Engineer: The target is small ribosomal subunit protein uS11c: MAQTTRKSTIRKEKNSFTSGVVHIQSTFNNTIVTITNLTGDTISWASAGSSGFKGARKSTPFAAQTAAEKAALEALSTGMKTVEILVKGQGSGRETAIRAIEGAGFDIISIQDITSVPHNGCRPPKRRRV

The starting minibinder is: GPSYEEKVREALEELRELRERLEAVGMTPKQERIFMRLLNAYEAGLLEEAESEEEKALVRERFERFRQ

Computed backbone of the complex, before any changes:
């Protein structure tokens, strides 16, 4: 009887290109969606303006959805499957862009708000000395 | 810059290439619907930029043909 050790070869996923980061930058005037790999290289991007919406129309939730969907489909076309989402800003398209990424079929690891706090917050006007 | 007709052709070529890449990795029915929404957005943008009824007719005809 030949002694054969059964080799369980489950190939571990080593491909960092199936994982990426979705950057959503949302202002009241525009929403930009950029998708990068784990090393920060841009894989795809779209903005509400680059998706054919101009002026006030680029600030609508529909324009934000279109930008997110375009960027997502481009990243999915490279074989990307798993993302984390980093969101910056409080624009009107913020939630719609997040939902569009979720609906595109990625496995989402996390959603993190990275909106910066201003260094010099609000200062009151100079006060009179008494 | 490129003619309007060339811009339309380039947009449709971009969409065709994206569709082919998506199909190669497995396009779900939901992703097909999203792709069709993106196609409609491209058409709407080109129609908004069109300067004549002839250009609008070109866009509508080319996008209809793409959908078939």
């Amino acid at each position: 009887m030949a002694q054969t050790t059964r080799k369980s070869t489950i190939r571990k996923e080593k491909n960092s290109f199936t994982s990426g980061v979705v950057h959503i930058q949302s202002t009241f005037n525009n929403t930009i969606v950029t998708i990068t790999n784990l090393t920060g290289d841009t894989i795809s991007w779209a903005s509400a303006g680059s998706s054919g919406f101009k002026g006030a129309r680029k600030s609508t939730p529909f324009a934000a959805q279109t930008a997110a969907e375009k960027a997502a489909l481009e990243a999915l076309s490279t074989g990307m499957k798993t993302v984390e989402i980093l969101v910056k800003g409080q624009g009107s398209g913020r939630e719609t862009a997040i939902r569009a990424i979720e609906g595109a079929g990625f496995d989402i690891i996390s959603i993190q708000d990275i909106t910066s706090v201003p260094h010099n917050g609000c200062r009151p006007p100079k006060r009179r000395r008494v | 810059g490129p003619s309007y007709e060339e811009k339309v052709r380039e947009a449709l070529e971009e969409l065709r290439e994206l569709r082919e890449r998506l199909e190669a990795v497995g396009m779900t029915p939901k992703q097909e619907r999203i792709f069709m929404r993106l196609l409609n957005a491209y058409e709407a943008g080109l129609l908004e930029e069109a300067e004549s009824e002839e250009e609008k007719a070109l866009v509508r005809e080319r996008f209809e043909r793409f959908r078939q």

Analyst: Every structure and every change in binding discussed here is a prediction, not a measurement.

Engineer: What happens when the binder takes Leu18 to Arg, Leu22 to Lys and Glu48 to Arg?

Analyst: Both leucines sit on binder helix 1, Leu18 against target Leu73 and Glu74, and Leu22 against target Leu73, Leu76 and Ser77. Glu48, on helix 2, grazes target Gly52. Predicted affinity falls sharply, and no reliable bound arrangement emerges. Putting charges against the target's leucines is a likely cause, though the mutations are not separated here.

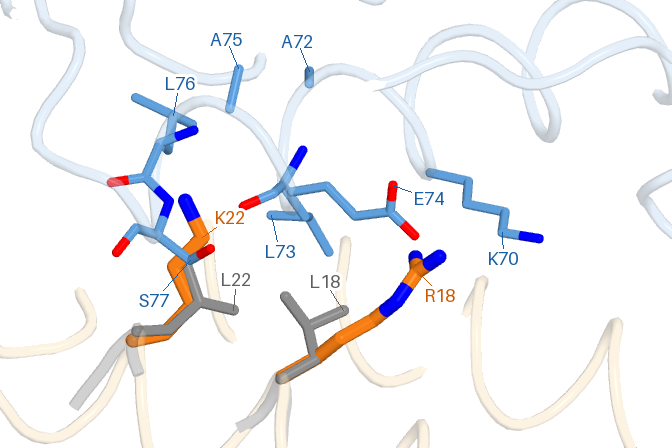
Leu18 to Arg and Leu22 to Lys are laid onto the earlier pose, with old side chains gray, new ones orange, and target residues including Leu73 and Leu76 blue. Throughout, dashed lines are the polar contacts of just the one model drawn; the text counts only contacts that most of the models share.

Engineer: What about Leu22 to Ile, Gln31 to Trp and Ala41 to Thr?

Analyst: Leu22 covers target Leu73, Leu76 and Ser77. On helix 2, Gln31 meets target Leu73 and hydrogen-bonds to the backbone of Ala104, while Ala41 just reaches target Thr66. This mutant is a far poorer predicted binder and cannot be placed with confidence. New branching or added bulk may spoil the fit.

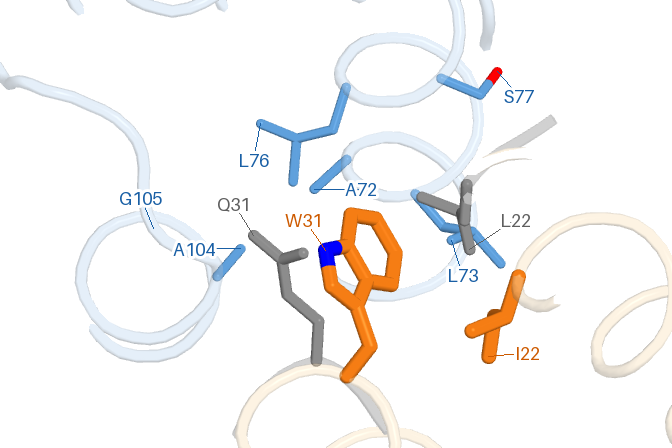
Gln31 to Trp and Leu22 to Ile are shown near target Leu73, Leu76 and Ala104.

Engineer: And Val25 to Ser, Tyr42 to Leu and Glu48 to Leu?

Analyst: Val25, on helix 1, brushes target Leu76, Ser77 and Gly79. Tyr42, on helix 2, hydrogen-bonds to target Lys70, and Glu48 skims target Gly52. Predicted affinity falls. Leu48 now rests on target Arg57, but Ser25 and Leu42 make only faint contact, and binder Leu22 slips off target Leu76. Losing the bond to Lys70 may contribute.

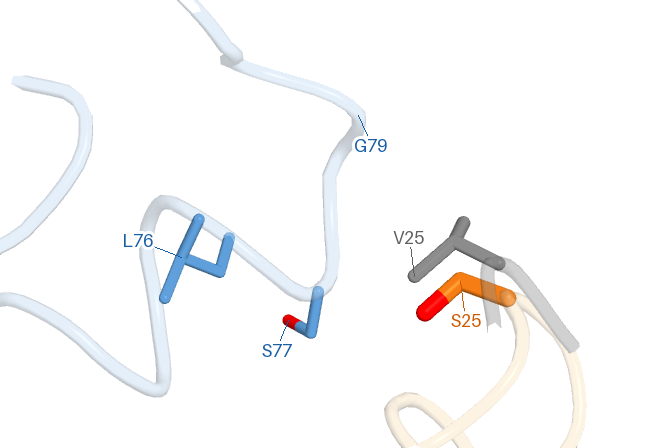
Val25 to Ser is shown beside target Leu76, Ser77 and Gly79.

Engineer: How does Leu38 to Asp fare?

Analyst: Leu38, on helix 2, lies against target Lys70. Predicted affinity drops steeply, with no dependable pose. An acid might seem a natural partner for lysine, but lysine also has a hydrocarbon stem, which leucine probably covers better. Target Glu69 nearby could also repel aspartate.

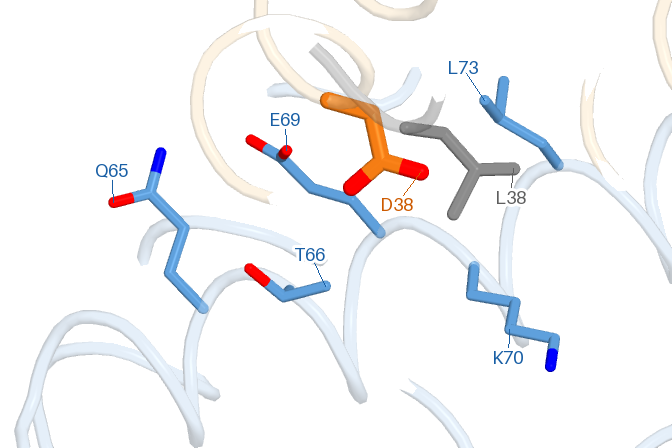
Leu38 to Asp is shown with target Thr66, Glu69, Lys70 and Leu73.

Engineer: What does Leu18 to Arg do alone?

Analyst: Leu18 touches target Leu73 and Glu74. The mutant is a much poorer predicted binder, and its placement is uncertain. Any attraction to Glu74 apparently cannot repay the loss of a fitted nonpolar side chain. This mutation could by itself account for the first mutant's result.

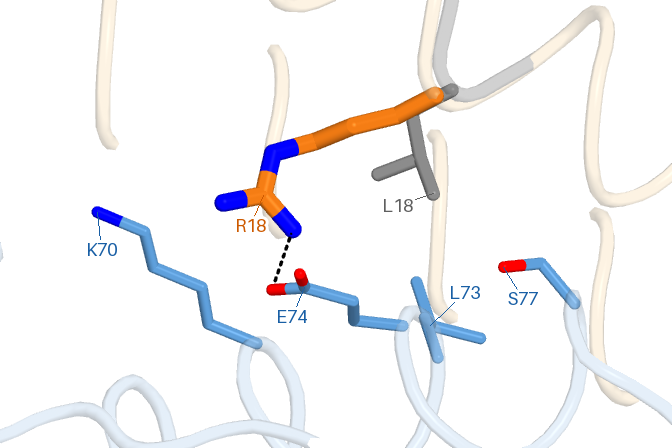
Leu18 to Arg appears near target Lys70, Leu73 and Glu74.

Engineer: What comes of Glu14 to Tyr, Phe35 to Leu and Leu38 to Phe?

Analyst: Glu14, on helix 1, sits near the like charge of target Glu74. On helix 2, Phe35 contacts target Leu73 and Leu38 contacts target Lys70. Predicted affinity is about unchanged, so the starting design stays. Tyr14 lies against Glu74 and hydrogen-bonds to it, Leu35 still meets Leu73, and Phe38 spans target Thr66, Lys70 and Leu73. Binder Val25 also settles on target Ser77. The contacts do not explain why there is no net gain.

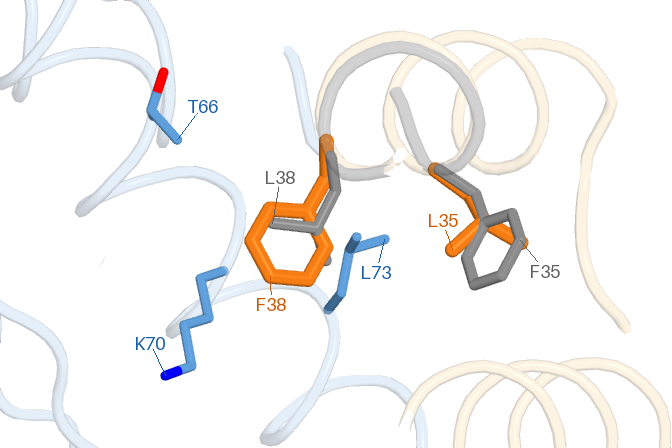
Leu38 to Phe and Phe35 to Leu are drawn with target Thr66, Lys70 and Leu73.

Engineer: And Phe35 to Val, Arg37 to Val and Leu38 to Tyr?

Analyst: Phe35 and Leu38 lean on target Leu73 and Lys70 respectively, and Arg37 forms a salt bridge with target Glu69. There is a large fall in predicted affinity, and no trustworthy pose. Valine cannot keep that bridge, a plausible cost, but either of the other mutations may matter too.

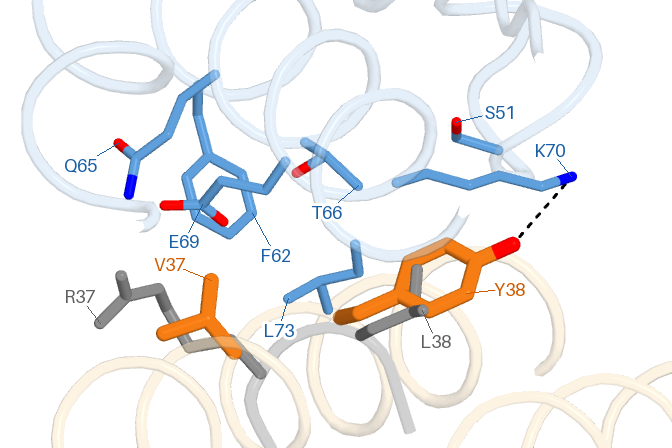
Leu38 to Tyr and Arg37 to Val are shown near target Thr66, Glu69 and Lys70.

Engineer: What about Ile34 to Thr?

Analyst: Ile34, on helix 2, nestles among target Glu69, Leu73 and Ala104. The mutant is a better predicted binder and becomes the best design so far, so Thr34 is carried forward. It keeps the same neighbors, while binder Val25, Arg37 and Ala41 gain close contact with target Ser77, Glu69 and Phe62 respectively. Binder Gln31 loses its hydrogen bond to Ala104. A smaller, partly polar side chain may suit this half-charged site and let the helices settle closer.

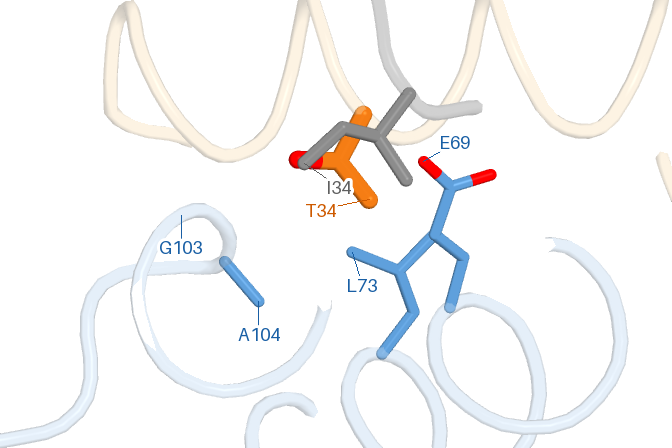
Ile34 to Thr is shown among target Glu69, Leu73 and Ala104.

Engineer: On that design, what does Tyr42 to Glu do?

Analyst: Tyr42 hydrogen-bonds to target Lys70. Predicted affinity falls, even though Glu42 forms a salt bridge with that lysine and touches target Ser51. The charge pair perhaps fails to make up for the ring's broad surface and the cost of stripping water from an acid.

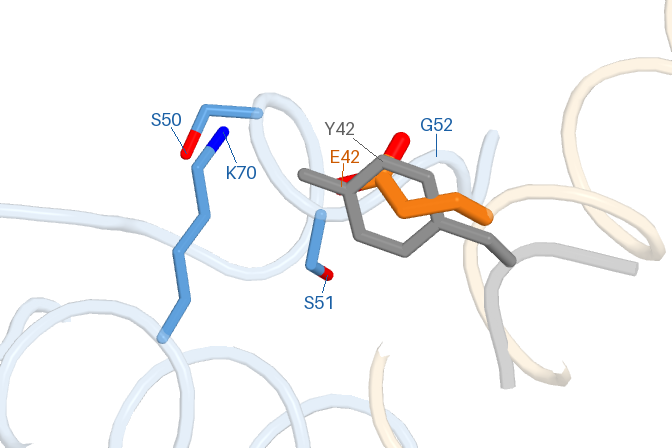
Tyr42 to Glu is drawn beside target Ser51 and Lys70.

Engineer: How about Leu18 to Phe?

Analyst: Leu18 rests on target Leu73 and Glu74. The result is a far poorer predicted binder. Phe18 lies on target Lys70 instead. Binder Leu38 and Tyr42 pick up target Thr66, but binder Leu22 and Arg37 lose their snug fit against target Leu76 and Glu69. The ring seems to shift the interface, suggesting that being nonpolar is not enough here.

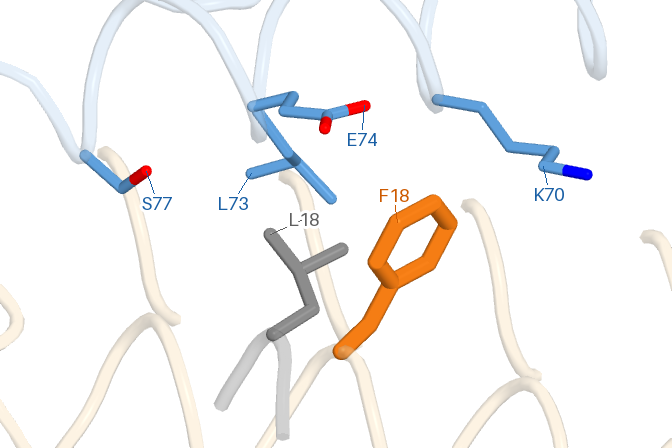
Leu18 to Phe appears with target Lys70, Leu73 and Glu74.

Engineer: What happens with Arg21 to His?

Analyst: Arg21, on helix 1, hydrogen-bonds to target Ser77 in the starting design, but in the best design so far it only grazes Ser77 and Glu74. Predicted affinity falls a long way. His21 keeps a faint touch on Ser77, and so small a change in contacts does not explain the loss.

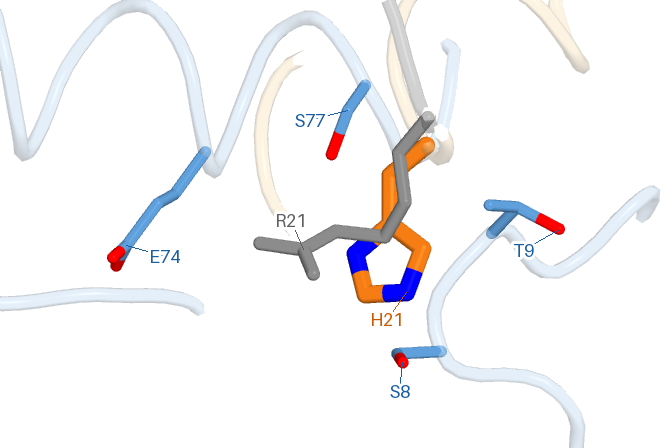
Arg21 to His is shown near target Glu74 and Ser77.

Engineer: And Leu18 to Tyr?

Analyst: The leucine's partners are again target Leu73 and Glu74. Tyrosine makes a much poorer predicted binder, without a reliable pose. With arginine, phenylalanine and tyrosine all costly, this position appears to need leucine's compact aliphatic shape.

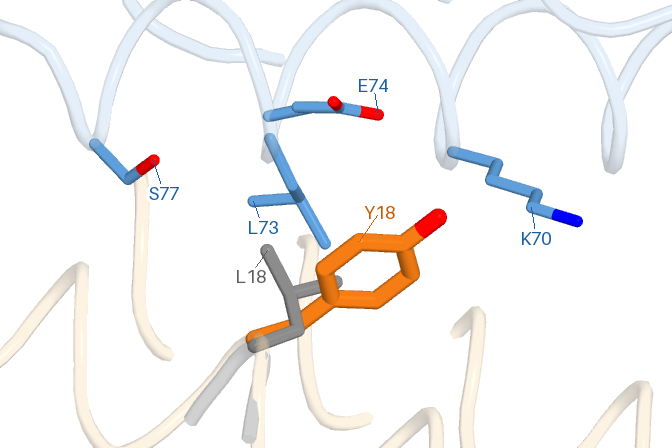
Leu18 to Tyr is drawn with target Lys70, Leu73 and Glu74.

Engineer: What does Leu22 to His give?

Analyst: Leu22 lies across target Leu73, Leu76 and Ser77. Predicted affinity falls heavily. Yet His22 keeps those neighbors and hydrogen-bonds to the backbone of Leu73. Binder Leu38 gains contact with target Thr66 and Glu69, while binder Arg37 fits less closely against Glu69. Burying a polar ring on a nonpolar patch probably costs more than the new bond returns.

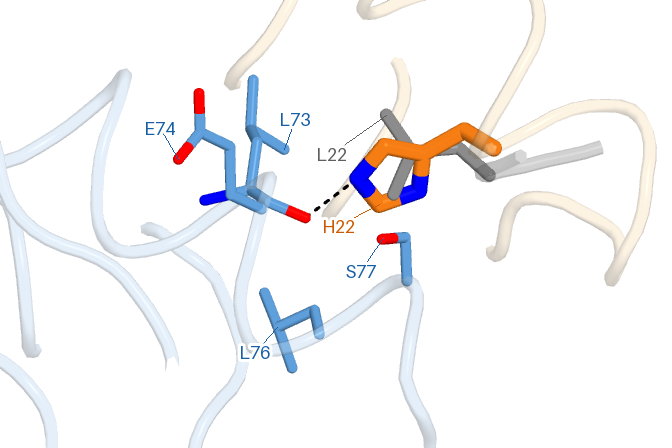
Leu22 to His is shown against target Leu73, Leu76 and Ser77.

Engineer: What about Glu48 to Asp?

Analyst: In the best design so far, Glu48 lies against target Arg57 and forms a salt bridge with it. Predicted affinity holds roughly level, and the mutant is not kept. Asp48 preserves the pairing, and binder Glu49 gains a salt bridge to target Lys54. Either acid seems able to reach the arginine.

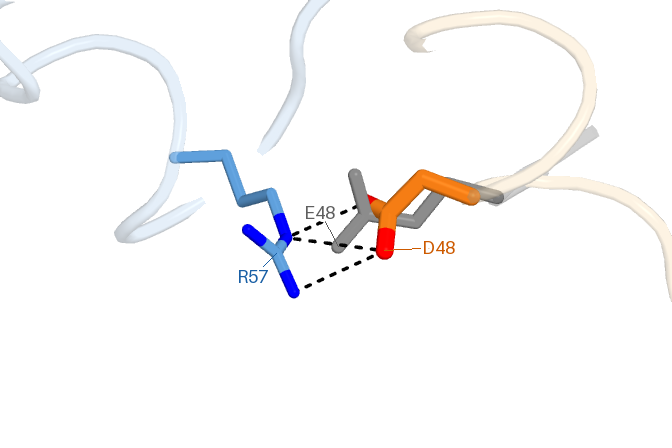
Glu48 to Asp is drawn beside target Arg57.

Engineer: And Glu14 to Met and Lys30 to Ala, together with Glu48 to Asp?

Analyst: Glu14 now forms a salt bridge with target Lys70 but remains near the acidic Glu74. Lys30, on helix 2, rests on target Gly105, and Glu48 pairs with target Arg57. Predicted affinity rises, and all three mutations enter the best design so far. Met14 lies along Lys70, Ala30 only skims target Gly103, Ala104 and Gly105, and Asp48 keeps its bridge. Since Asp48 alone changes little, the gain probably involves Met14, Ala30 or both. Methionine may relieve repulsion from Glu74, although the earlier mutant containing Tyr14 also removes that charge without a net gain.

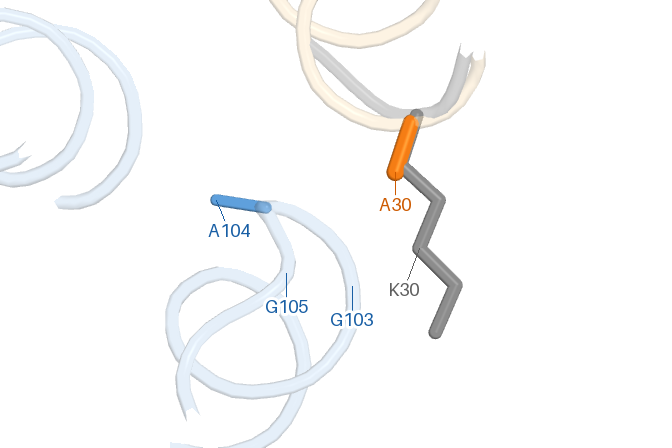
Lys30 to Ala is shown near target Gly103, Ala104 and Gly105.

Engineer: From there, how does Phe35 to Trp fare?

Analyst: Phe35 touches target Leu73. The mutant is neither a better nor a poorer predicted binder, so phenylalanine stays. Trp35 meets the same leucine, and its larger ring apparently finds nothing more to use.

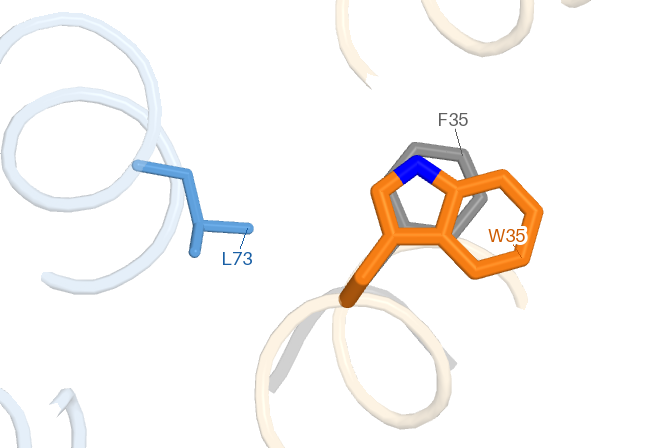
Phe35 to Trp appears beside target Leu73.

Engineer: What about Phe35 to Leu, Tyr42 to Arg and Ala44 to Ser?

Analyst: Phe35 contacts target Leu73, Tyr42 now lies against target Ser51 and Lys70, and Ala44, also on helix 2, brushes target Arg57 and Phe62. Predicted affinity falls. Leu35 holds on to Leu73, Arg42 hydrogen-bonds to the backbone of Ser51 but leaves Lys70, and Ser44 has no lasting contact. Losing the tyrosine is a plausible cause, in line with the other mutants at that position, but it is not isolated here.

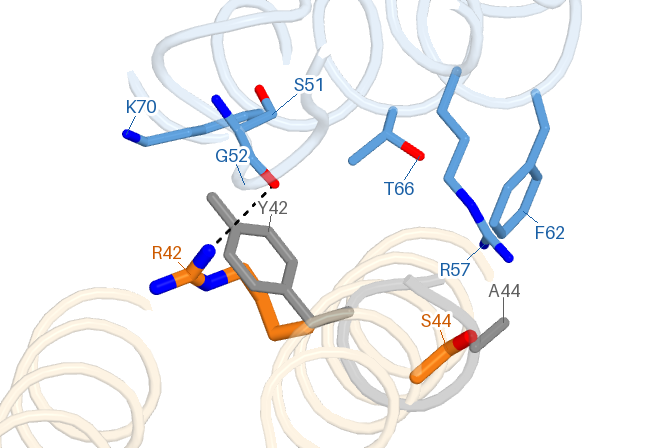
Tyr42 to Arg and Ala44 to Ser are shown with target Ser51, Arg57, Phe62 and Lys70.

Engineer: Which design comes out best overall?

Analyst: The one carrying Glu14 to Met, Lys30 to Ala, Ile34 to Thr and Glu48 to Asp. It is a far better predicted binder than the start, with a confidently modelled interface. Its sequence is: GPSYEEKVREALEMLRELRERLEAVGMTPAQERTFMRLLNAYEAGLLDEAESEEEKALVRERFERFRQ

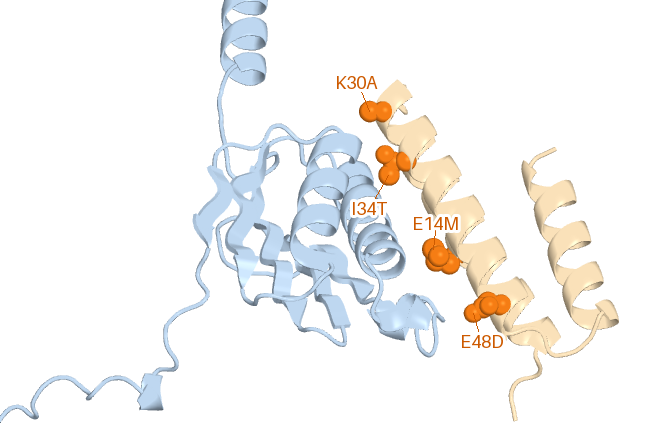
The whole final complex shows the target in pale blue and the binder in pale orange, with side chains that differ from the start as orange spheres.

Engineer: So what does this target want from a binder?

Analyst: The predictions favor two helices gathered around target Leu73, which binder Leu18, Leu22, Gln31, Thr34 and Phe35 all touch. They favor leucine at binder positions 18 and 22 and threonine over isoleucine at 34, while 35 accepts either phenylalanine or tryptophan. Target Lys70 is covered by the uncharged Met14, Leu38 and Tyr42. Charge pairs lie beside this patch, joining binder Arg37 to target Glu69 and either acid at binder position 48 to target Arg57. Binder Arg21 is worth keeping despite its faint contacts.

The predictions argue against arginine or aromatic rings at 18, histidine at 21 or 22, and acids at 38 or 42. On this surface, a new hydrogen bond or salt bridge is not expected to make up for losing a side chain that already fits.